The starting design is a 66-residue minibinder that rests two strands, a loop and its second helix against a WbuC-family cupin fold metalloprotein from a Gammaproteobacteria bacterium. Every structure and every effect on binding described here comes from computation rather than experiment.

Target sequence: MRIPAPDRAAGRLSPRCSQASGPGCRLTGCGVKLLSRTLLDELVAKAAASPRARAHHNLHAGPEDPVQRFVVVARANSYFRPHCHAARSELAVIVRGRFDVLTFDAAGRVTARYGVGDGTGAIAYETPPATWHTLVPGPEGGAFLEIKEGPYDPATSSEFAAWAPAEGHAAVPGFLEWLRRAQPGDTPPG

Starting binder sequence: GDEEAEEMAERVKEIAKERGVKNASKLTVVQLPNGKFAPLFKEVPDDNYWLIDEIEKIIEEIEEEE

Predicted starting complex, target first:
């Protein structure tokens, strides 16, 4: 039988649940979280001002969340250093623009190149564990939602490719230009 | 400018140390055209962005106090 109990003062809604103020809300964490166009536009502005030419926003509550979920907005010149995840896969859903995904062998020879997003017919990609890879933003930049297994654990973190320059290194502009045009079989410069 | 960014970087490193945030010693900071500050790392220890998150929180707290 479904007879609702009368709502008395003692049975009122929990006084601890605060109302969310909208997408990307910084108030205490109740309510539906939206990945909204407004949030993406805010991240575009932040990325334009960032020395890394990208910005991210976490949807998960913290590093302990068993499902890590975040959005990244990247400008065309953002450099994602080639890297590898030994034990975990990584799923990305393109929500704006286009990215090229490159995979490599351990020495840096390009093994494949995939277009994902606008104009490509592909919406998302997933890298399996132990795959050297990177993203190259298209000429108008883009945005993606990344989902991966949590909790965050530094002991299972990514390994960066020794044959690729670190962020901020003087070699990065030339290396990024190589990434933009590299095809299967090509080897990294220098 | 550069002096303000260096002062911010030192304040951020002190607070990060007090909070147990590791690897902040490679931090530099730039002042953006709007007067706010952003971190710059030449190496990020992993691709999960947690160091950037922690440092940006500290920067925001300092900026909100001013």
């Amino acid at each position: 039988m479904r007879i609702p109990a009368p709502d008395r003062a003692a049975g009122r809604l929990s006084p601890r649940c605060s109302q969310a103020s909208g997408p990307g809300c910084r108030l205490t964490g109740c309510g539906v979280k939206l990945l909204s166009r407004t949030l993406l536009d805010e991240l575009v502005a932040k990325a334009a001002a960032s020395p890394r030419a990208r910005a991210h926003h976490n949807l998960h509550a913290g590093p302990e969340d068993p499902v890590q979920r975040f959005v990244v907005v990247a400008r065309a010149n953002s450099y994602f250093r080639p890297h590898c995840h030994a034990a975990r896969s990584e799923l990305a859903v393109i929500v704006r623009g286009r990215f090229d995904v490159l995979t490599f062998d351990a020495a840096g020879r390009v093994t494949a190149r995939y277009g994902v997003g606008d104009g490509t017919g592909a919406i998302a990609y997933e890298t399996p564990p132990a795959t050297w890879h990177t993203l190259v933003p298209g000429p108008e930049g883009g945005a993606f939602l990344e989902i991966k297994e949590g909790p965050y654990d530094p002991a299972t973190s990514s390994e960066f490719a020794a044959w690729a320059p670190a962020e901020g290194h003087a070699a990065v502009p030339g290396f990024l230009e190589w990434l933009r045009r590299a095809q299967p079989g090509d080897t990294p410069p220098g | 400018g550069d002096e303000e960014a260096e002062e911010m970087a030192e304040r951020v490193k002190e607070i990060a140390k007090e909070r147990g945030v590791k690897n902040a010693s490679k931090l530099t900071v730039v002042q953006l055209p709007n007067g706010k500050f952003a971190p710059l790392f030449k190496e990020v220890p992993d691709d999960n962005y947690w160091l950037i998150d922690e440092i940006e929180k500290i920067i925001e707290e300092i900026e909100e106090e001013e």

On the binder's strands, Val30 and Leu40 lie against target Pro51, and Leu32 meets target Ala49. In the loop, Asp47 forms a salt bridge with target Lys148, while Asn48 touches target Tyr152. The helix sets Tyr49, Trp50 and Ile52 on a target surface that includes His56, Pro63 and Phe70. Further along it, Asp53 hydrogen-bonds to target His56 and Asn58, and Glu56 pairs with target Lys46. Each variant is made from, and compared with, the best design so far, called the parent sequence.

## Variant 1: N48D

The predicted binding call for N48D is essentially no change. Binder Asn48 lies against target Tyr152, and the similarly sized aspartate keeps that contact while adding a hydrogen bond to the tyrosine. With small gains and losses elsewhere, the bond brings no net benefit, and the parent sequence stays.

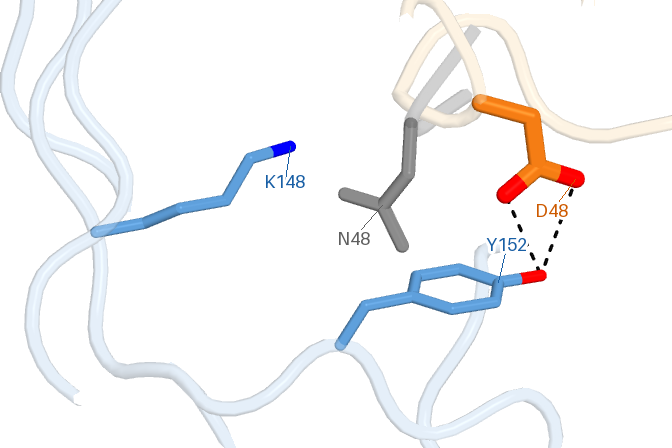
N48D beside target Lys148 and Tyr152, with the old side chain gray, the new one orange and target residues blue. These views use one predicted model apiece and draw its polar contacts as dashes; some don't hold up in repeat predictions, and the text doesn't count them.

## Variant 2: K42P/D47E

When K42P/D47E is applied, binding is expected to strengthen. Binder Lys42 only grazes target Ala166 and Glu167, whereas Pro42 makes a backbone hydrogen bond to target Arg81. The longer acid at binder position 47 gives up target His85 but reaches Tyr152, Ser157 and the backbone of Ser158. Binder Phe41 also gains contact with target Arg52 and a backbone hydrogen bond to Glu167. Proline may steady the loop and glutamate extend its reach, though their contributions cannot be separated. Both swaps are carried forward.

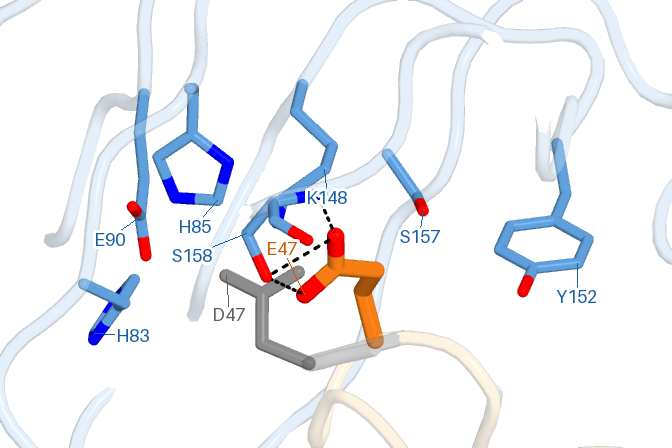
D47E among target His85, Glu90, Lys148, Tyr152 and Ser158.

## Variant 3: N48L

With N48L, the modelled association seems to deteriorate. In the parent sequence, Asn48 now hydrogen-bonds to target Tyr152, which a leucine side chain cannot do. That may matter, but the variant cannot be placed reliably on the target, so its contacts are unknown. Asparagine stays.

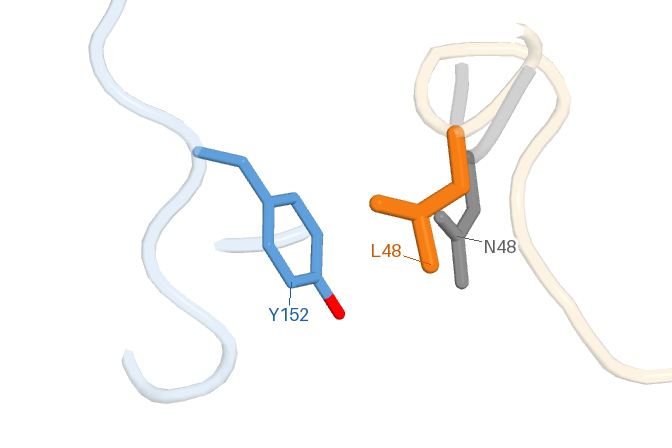
N48L with target Tyr152.

## Variant 4: P39W/D46W

For P39W/D46W, the computed result is a loss of binding relative to the parent sequence. Binder Pro39, in the second strand, skims target Pro51 and Arg52, while binder Asp46 forms salt bridges with target Arg52 and Arg54. Tryptophans remove that charge and add considerable bulk. Without a dependable model of the complex, neither swap can be singled out, and both are dropped.

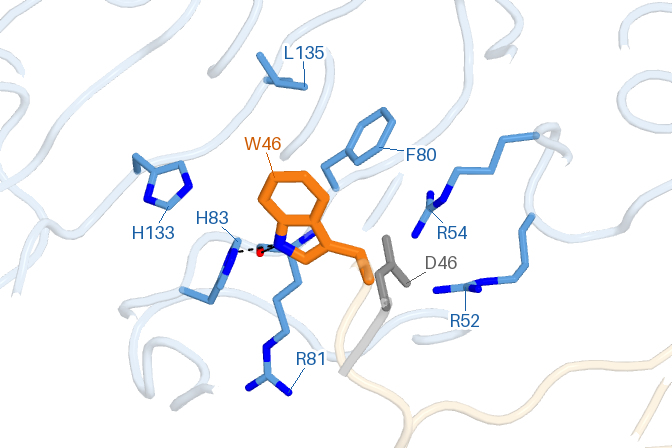
D46W with target Arg52, Arg54, Phe80 and Arg81.

## Variant 5: F41H

With F41H, predicted binding comes out weaker than for the parent sequence. Binder Phe41 lies against target Arg52 and bonds through its backbone to target Glu167. The smaller, more polar histidine ring may suit this spot less well, although its placement is too uncertain to show how. Phenylalanine is retained.

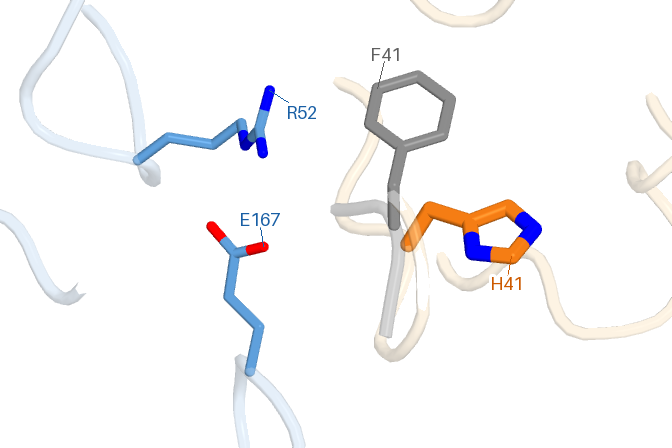
F41H with target Arg52 and Glu167.

## Variant 6: T28I/L32M/W50F

Binding with T28I/L32M/W50F is predicted to improve. In the binder's first strand, neither residue at position 28 makes a lasting target contact, and Met32 meets target Pro51 as leucine does. On the helix, Phe50 covers the same target residues as tryptophan, Asn58 and His60 through Pro63, so the smaller ring appears sufficient. The contacts do not explain the gain, and all three swaps enter the parent sequence together.

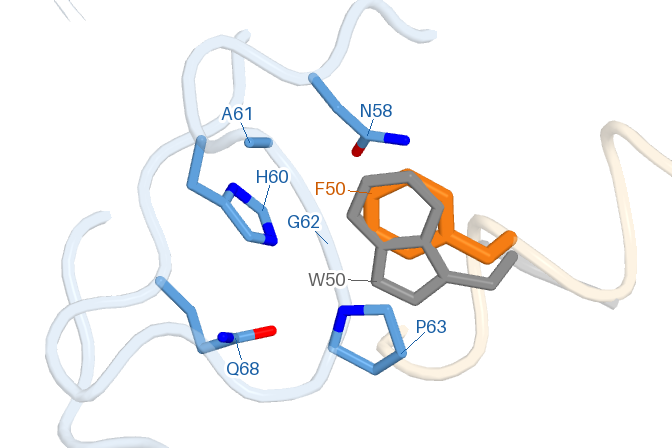
W50F with target Asn58, His60, Ala61, Gly62 and Pro63.

## Variant 7: A38I/D46W/N48K

The predicted binding call for A38I/D46W/N48K is a large loss. The swaps enlarge binder Ala38 beside target Pro51, remove the acid paired with target Arg52 and Arg54, and put a positive charge at the position facing target Tyr152. Crowding and lost charge pairing are plausible causes, but no trustworthy bound arrangement emerges. None is kept.

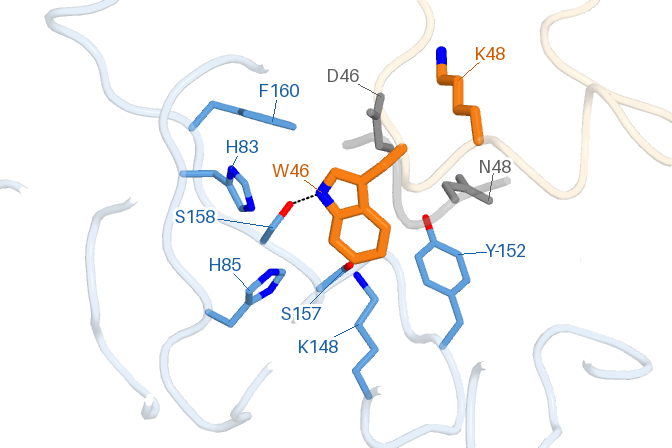
D46W/N48K with target His85, Lys148, Tyr152 and Phe160.

## Variant 8: P42R/V44L

When P42R/V44L is applied, binding is expected to weaken. Binder Arg42 touches target Ala166 but lacks proline's backbone bond to target Arg81, and binder Leu44 remains as peripheral as valine. Neighbouring Phe41 loses its hold on target Arg52 and Glu167, which suggests that the loop has shifted unfavorably. The parent sequence stands.

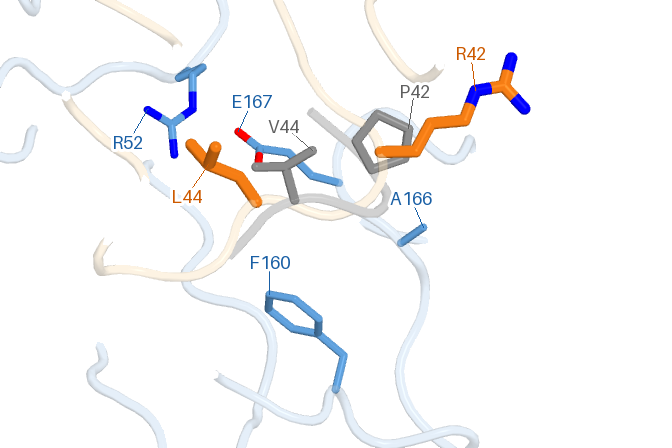
P42R/V44L with target Arg52, Phe160, Ala166 and Glu167.

## Variant 9: F41Y

With F41Y, the computed association seems to deteriorate. Binder Tyr41 keeps both the contact with target Arg52 and the backbone bond to target Glu167, so these do not account for the loss. Since histidine also fares worse, the position may prefer a ring without polar groups. Phe41 stays.

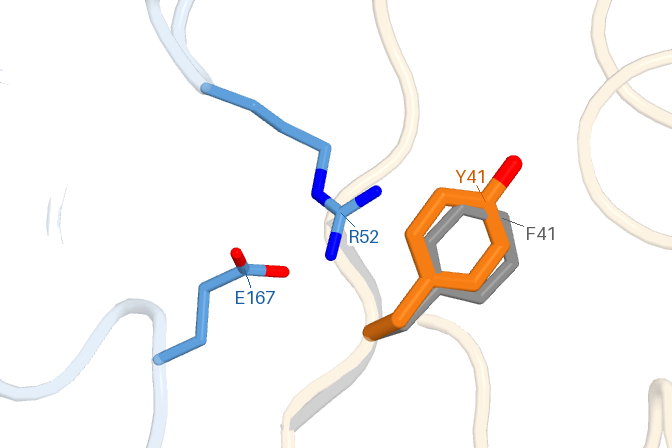
F41Y with target Arg52 and Glu167.

## Variant 10: A38G

For A38G, the modelled result is a gain in binding over the parent sequence. Removing the methyl group leaves this second-strand position only brushing target Pro51. Other binder residues gain contacts, however: Met32 with target Ser50, Leu40 with target Arg52, and Glu47 with target Ser157. The smaller residue may let the strands settle more closely against the target, and it is carried forward.

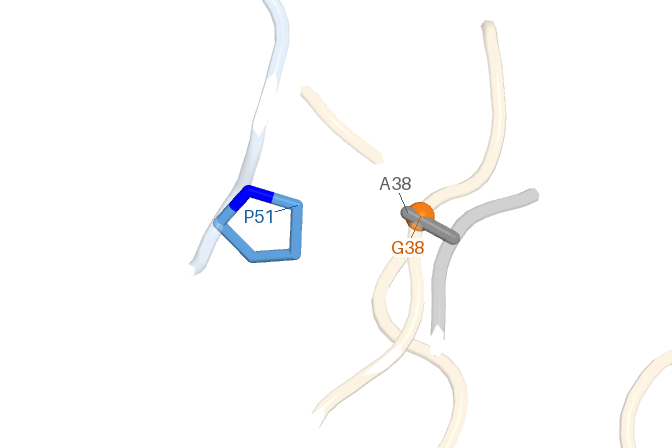
A38G with target Pro51.

## Variant 11: Q31K

With Q31K, predicted binding comes out stronger than for the parent sequence. Neither glutamine nor lysine at this first-strand position touches the target consistently, so contacts offer no explanation. An effect on the binder's own structure or on longer-range electrostatics is possible. Lys31 joins the parent sequence.

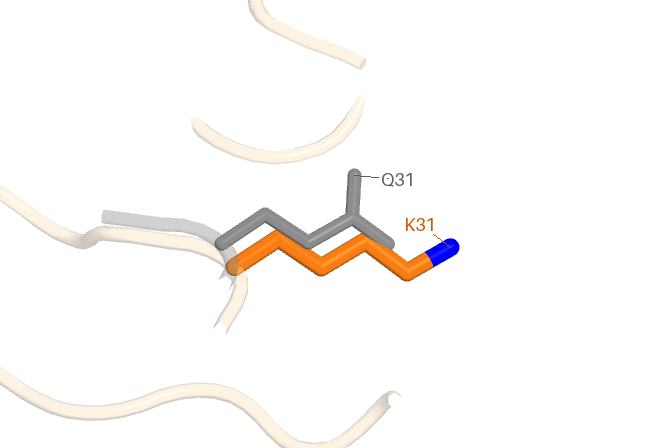
Q31K, with no target residue near enough to be drawn.

## Variant 12: V44L/D46Y/F50M

Binding with V44L/D46Y/F50M is predicted to worsen. Binder Tyr46 finds new target partners, including His83, His85 and Phe160, but forfeits the salt bridges to Arg52 and Arg54. Binder Met50 retains only target Pro63 from the patch that phenylalanine covers, and Leu44 stays marginal. Binder Glu47 also loses its hydrogen bonds to target Ser158. The new contacts apparently fail to repay these losses, and the swaps are discarded.

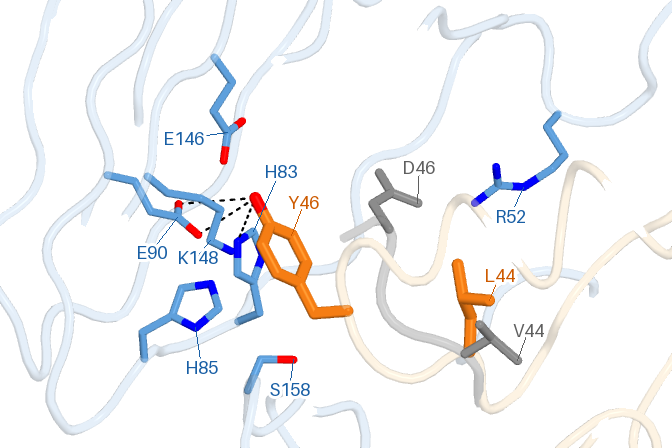
V44L/D46Y with target Arg52, His83, His85 and Ser158.

## Variant 13: P39A/L40I/I59V

The computed binding call for P39A/L40I/I59V is a loss. Binder position 39 stays at the fringe of the interface, and position 59 has no regular target partner either way. Ile40 keeps target Pro51 and Glu167 but lets go of Arg52, while binder Phe41 loses its backbone bond to target Glu167. A disturbed second strand could be responsible, and the parent sequence is unchanged.

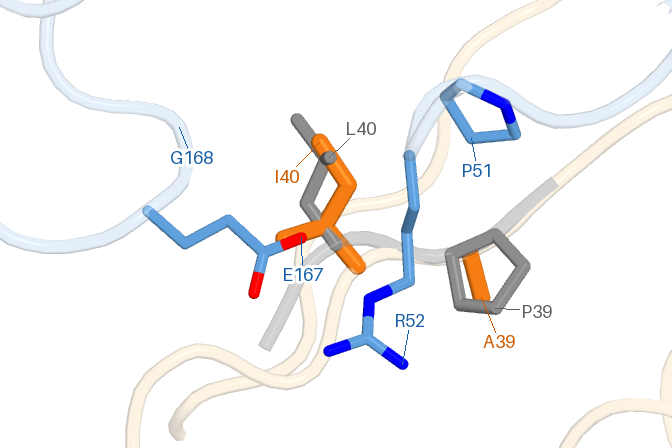
P39A/L40I with target Pro51, Arg52, Glu167 and Gly168.

## Variant 14: I28L/P39L/V44R

When I28L/P39L/V44R is applied, binding is expected to weaken sharply. None of these positions makes more than glancing contact before or after. Elsewhere, binder Pro42 and Pro45 gain contacts, but Asp46 loses its salt bridge to target Arg54 and Leu40 leaves target Arg52. The damage therefore seems indirect, perhaps through a rearranged loop. All three swaps are dropped.

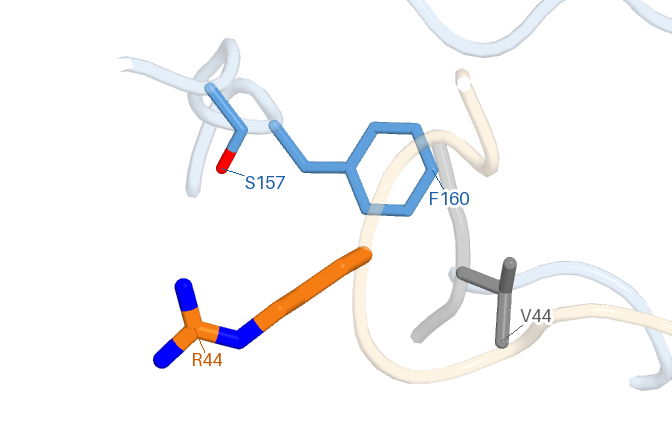
V44R with target Ser157 and Phe160.

## Variant 15: L40I

With L40I alone, the modelled association seems to deteriorate. Isoleucine meets target Pro51, Arg52 and Glu167 just as leucine does, so the partners do not explain the difference. Branching nearer the backbone may fit less well, and could also contribute to the loss in variant 13. Leu40 stays.

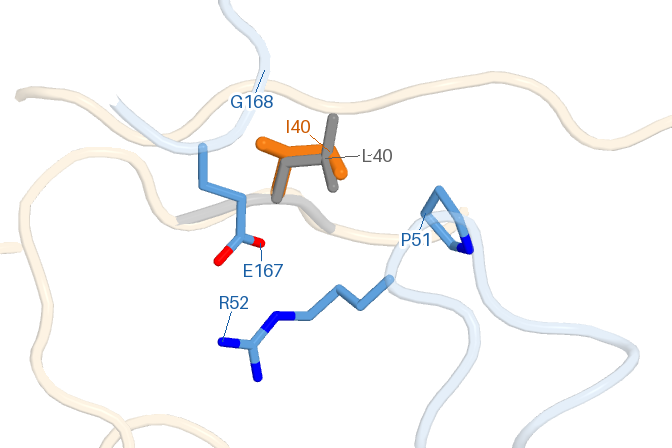
L40I with target Pro51, Arg52, Glu167 and Gly168.

## Variant 16: Y49F

For Y49F, predicted binding is roughly at parity with the parent sequence. The binder's ring still lies on target His56 and Phe70 and now reaches Asn58, suggesting that the hydroxyl is dispensable. Meanwhile binder Phe50 and Asp53 lose their contacts with target Asn58, and Glu47 loses its bond to the backbone of target Ser158. Tyrosine is retained.

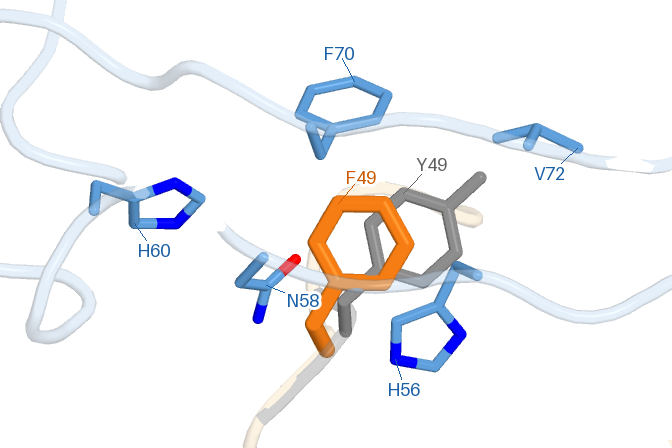
Y49F with target His56, Asn58, His60, Phe70 and Val72.

## Variant 17: P39R/F41R/P45K

With P39R/F41R/P45K, computed binding comes out far weaker than for the parent sequence. Binder Pro39 and Phe41 sit near target Arg52, where added arginines could be repelled, and binder Pro45 rests on target Phe160. Removing the prolines may also loosen the backbone. No reliable complex is obtained to test these ideas, and the swaps are not kept.

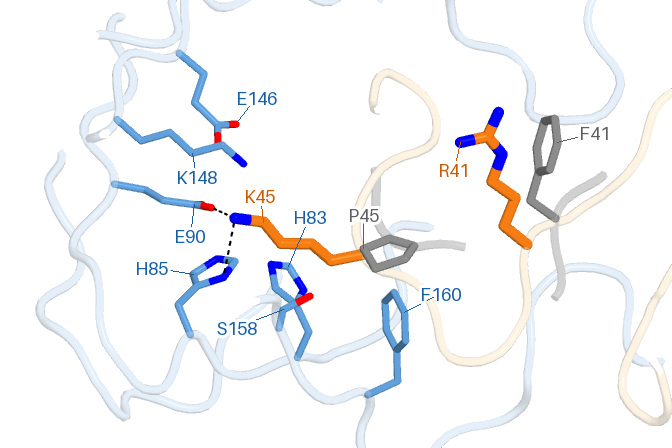
F41R/P45K with target His83, His85, Lys148 and Phe160.

## The resulting design

The best design overall is variant 11, which carries T28I/Q31K/L32M/A38G/K42P/D47E/W50F. It is predicted to bind far better than the starting design, and its interface is modelled with confidence.

Final binder sequence: GDEEAEEMAERVKEIAKERGVKNASKLIVVKMPNGKFGPLFPEVPDENYFLIDEIEKIIEEIEEEE

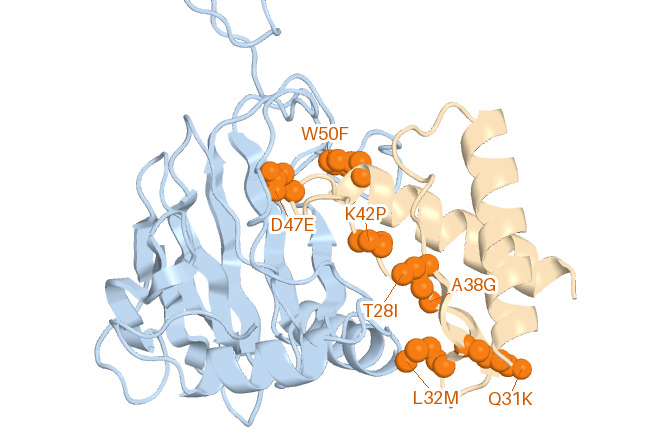
The whole final complex, with the target pale blue, the binder pale orange and side chains that differ from the start as orange spheres.

The predictions favor a nonpolar strand surface around target Pro51, made of binder Val30, Met32 and Leu40, with glycine at 38 and leucine rather than isoleucine at 40. Lys31 helps without any steady contact. In the binder's loop, they favor phenylalanine at 41 against target Arg52, an acid at 46 for target Arg52 and Arg54, and a small polar residue at 48 beside target Tyr152. Pro42 and Glu47 are favored as a pair, with the glutamate engaging target Lys148 and Ser158, while Pro45 covers target Phe160.

On the helix, the favored pattern is an aromatic ring at 49 for target His56 and Phe70, and another at 50 for the target loop from His60 to Pro63. Binder Ile52, Asp53 and Glu56 add nonpolar contact, hydrogen bonds and a salt bridge, though none is varied here. The predictions argue against polar rings at 41 and leucine at 48. On the evidence of combined swaps only, they also discourage trading Asp46 for an aromatic residue, enlarging Val44, and replacing the prolines at 39, 42 and 45.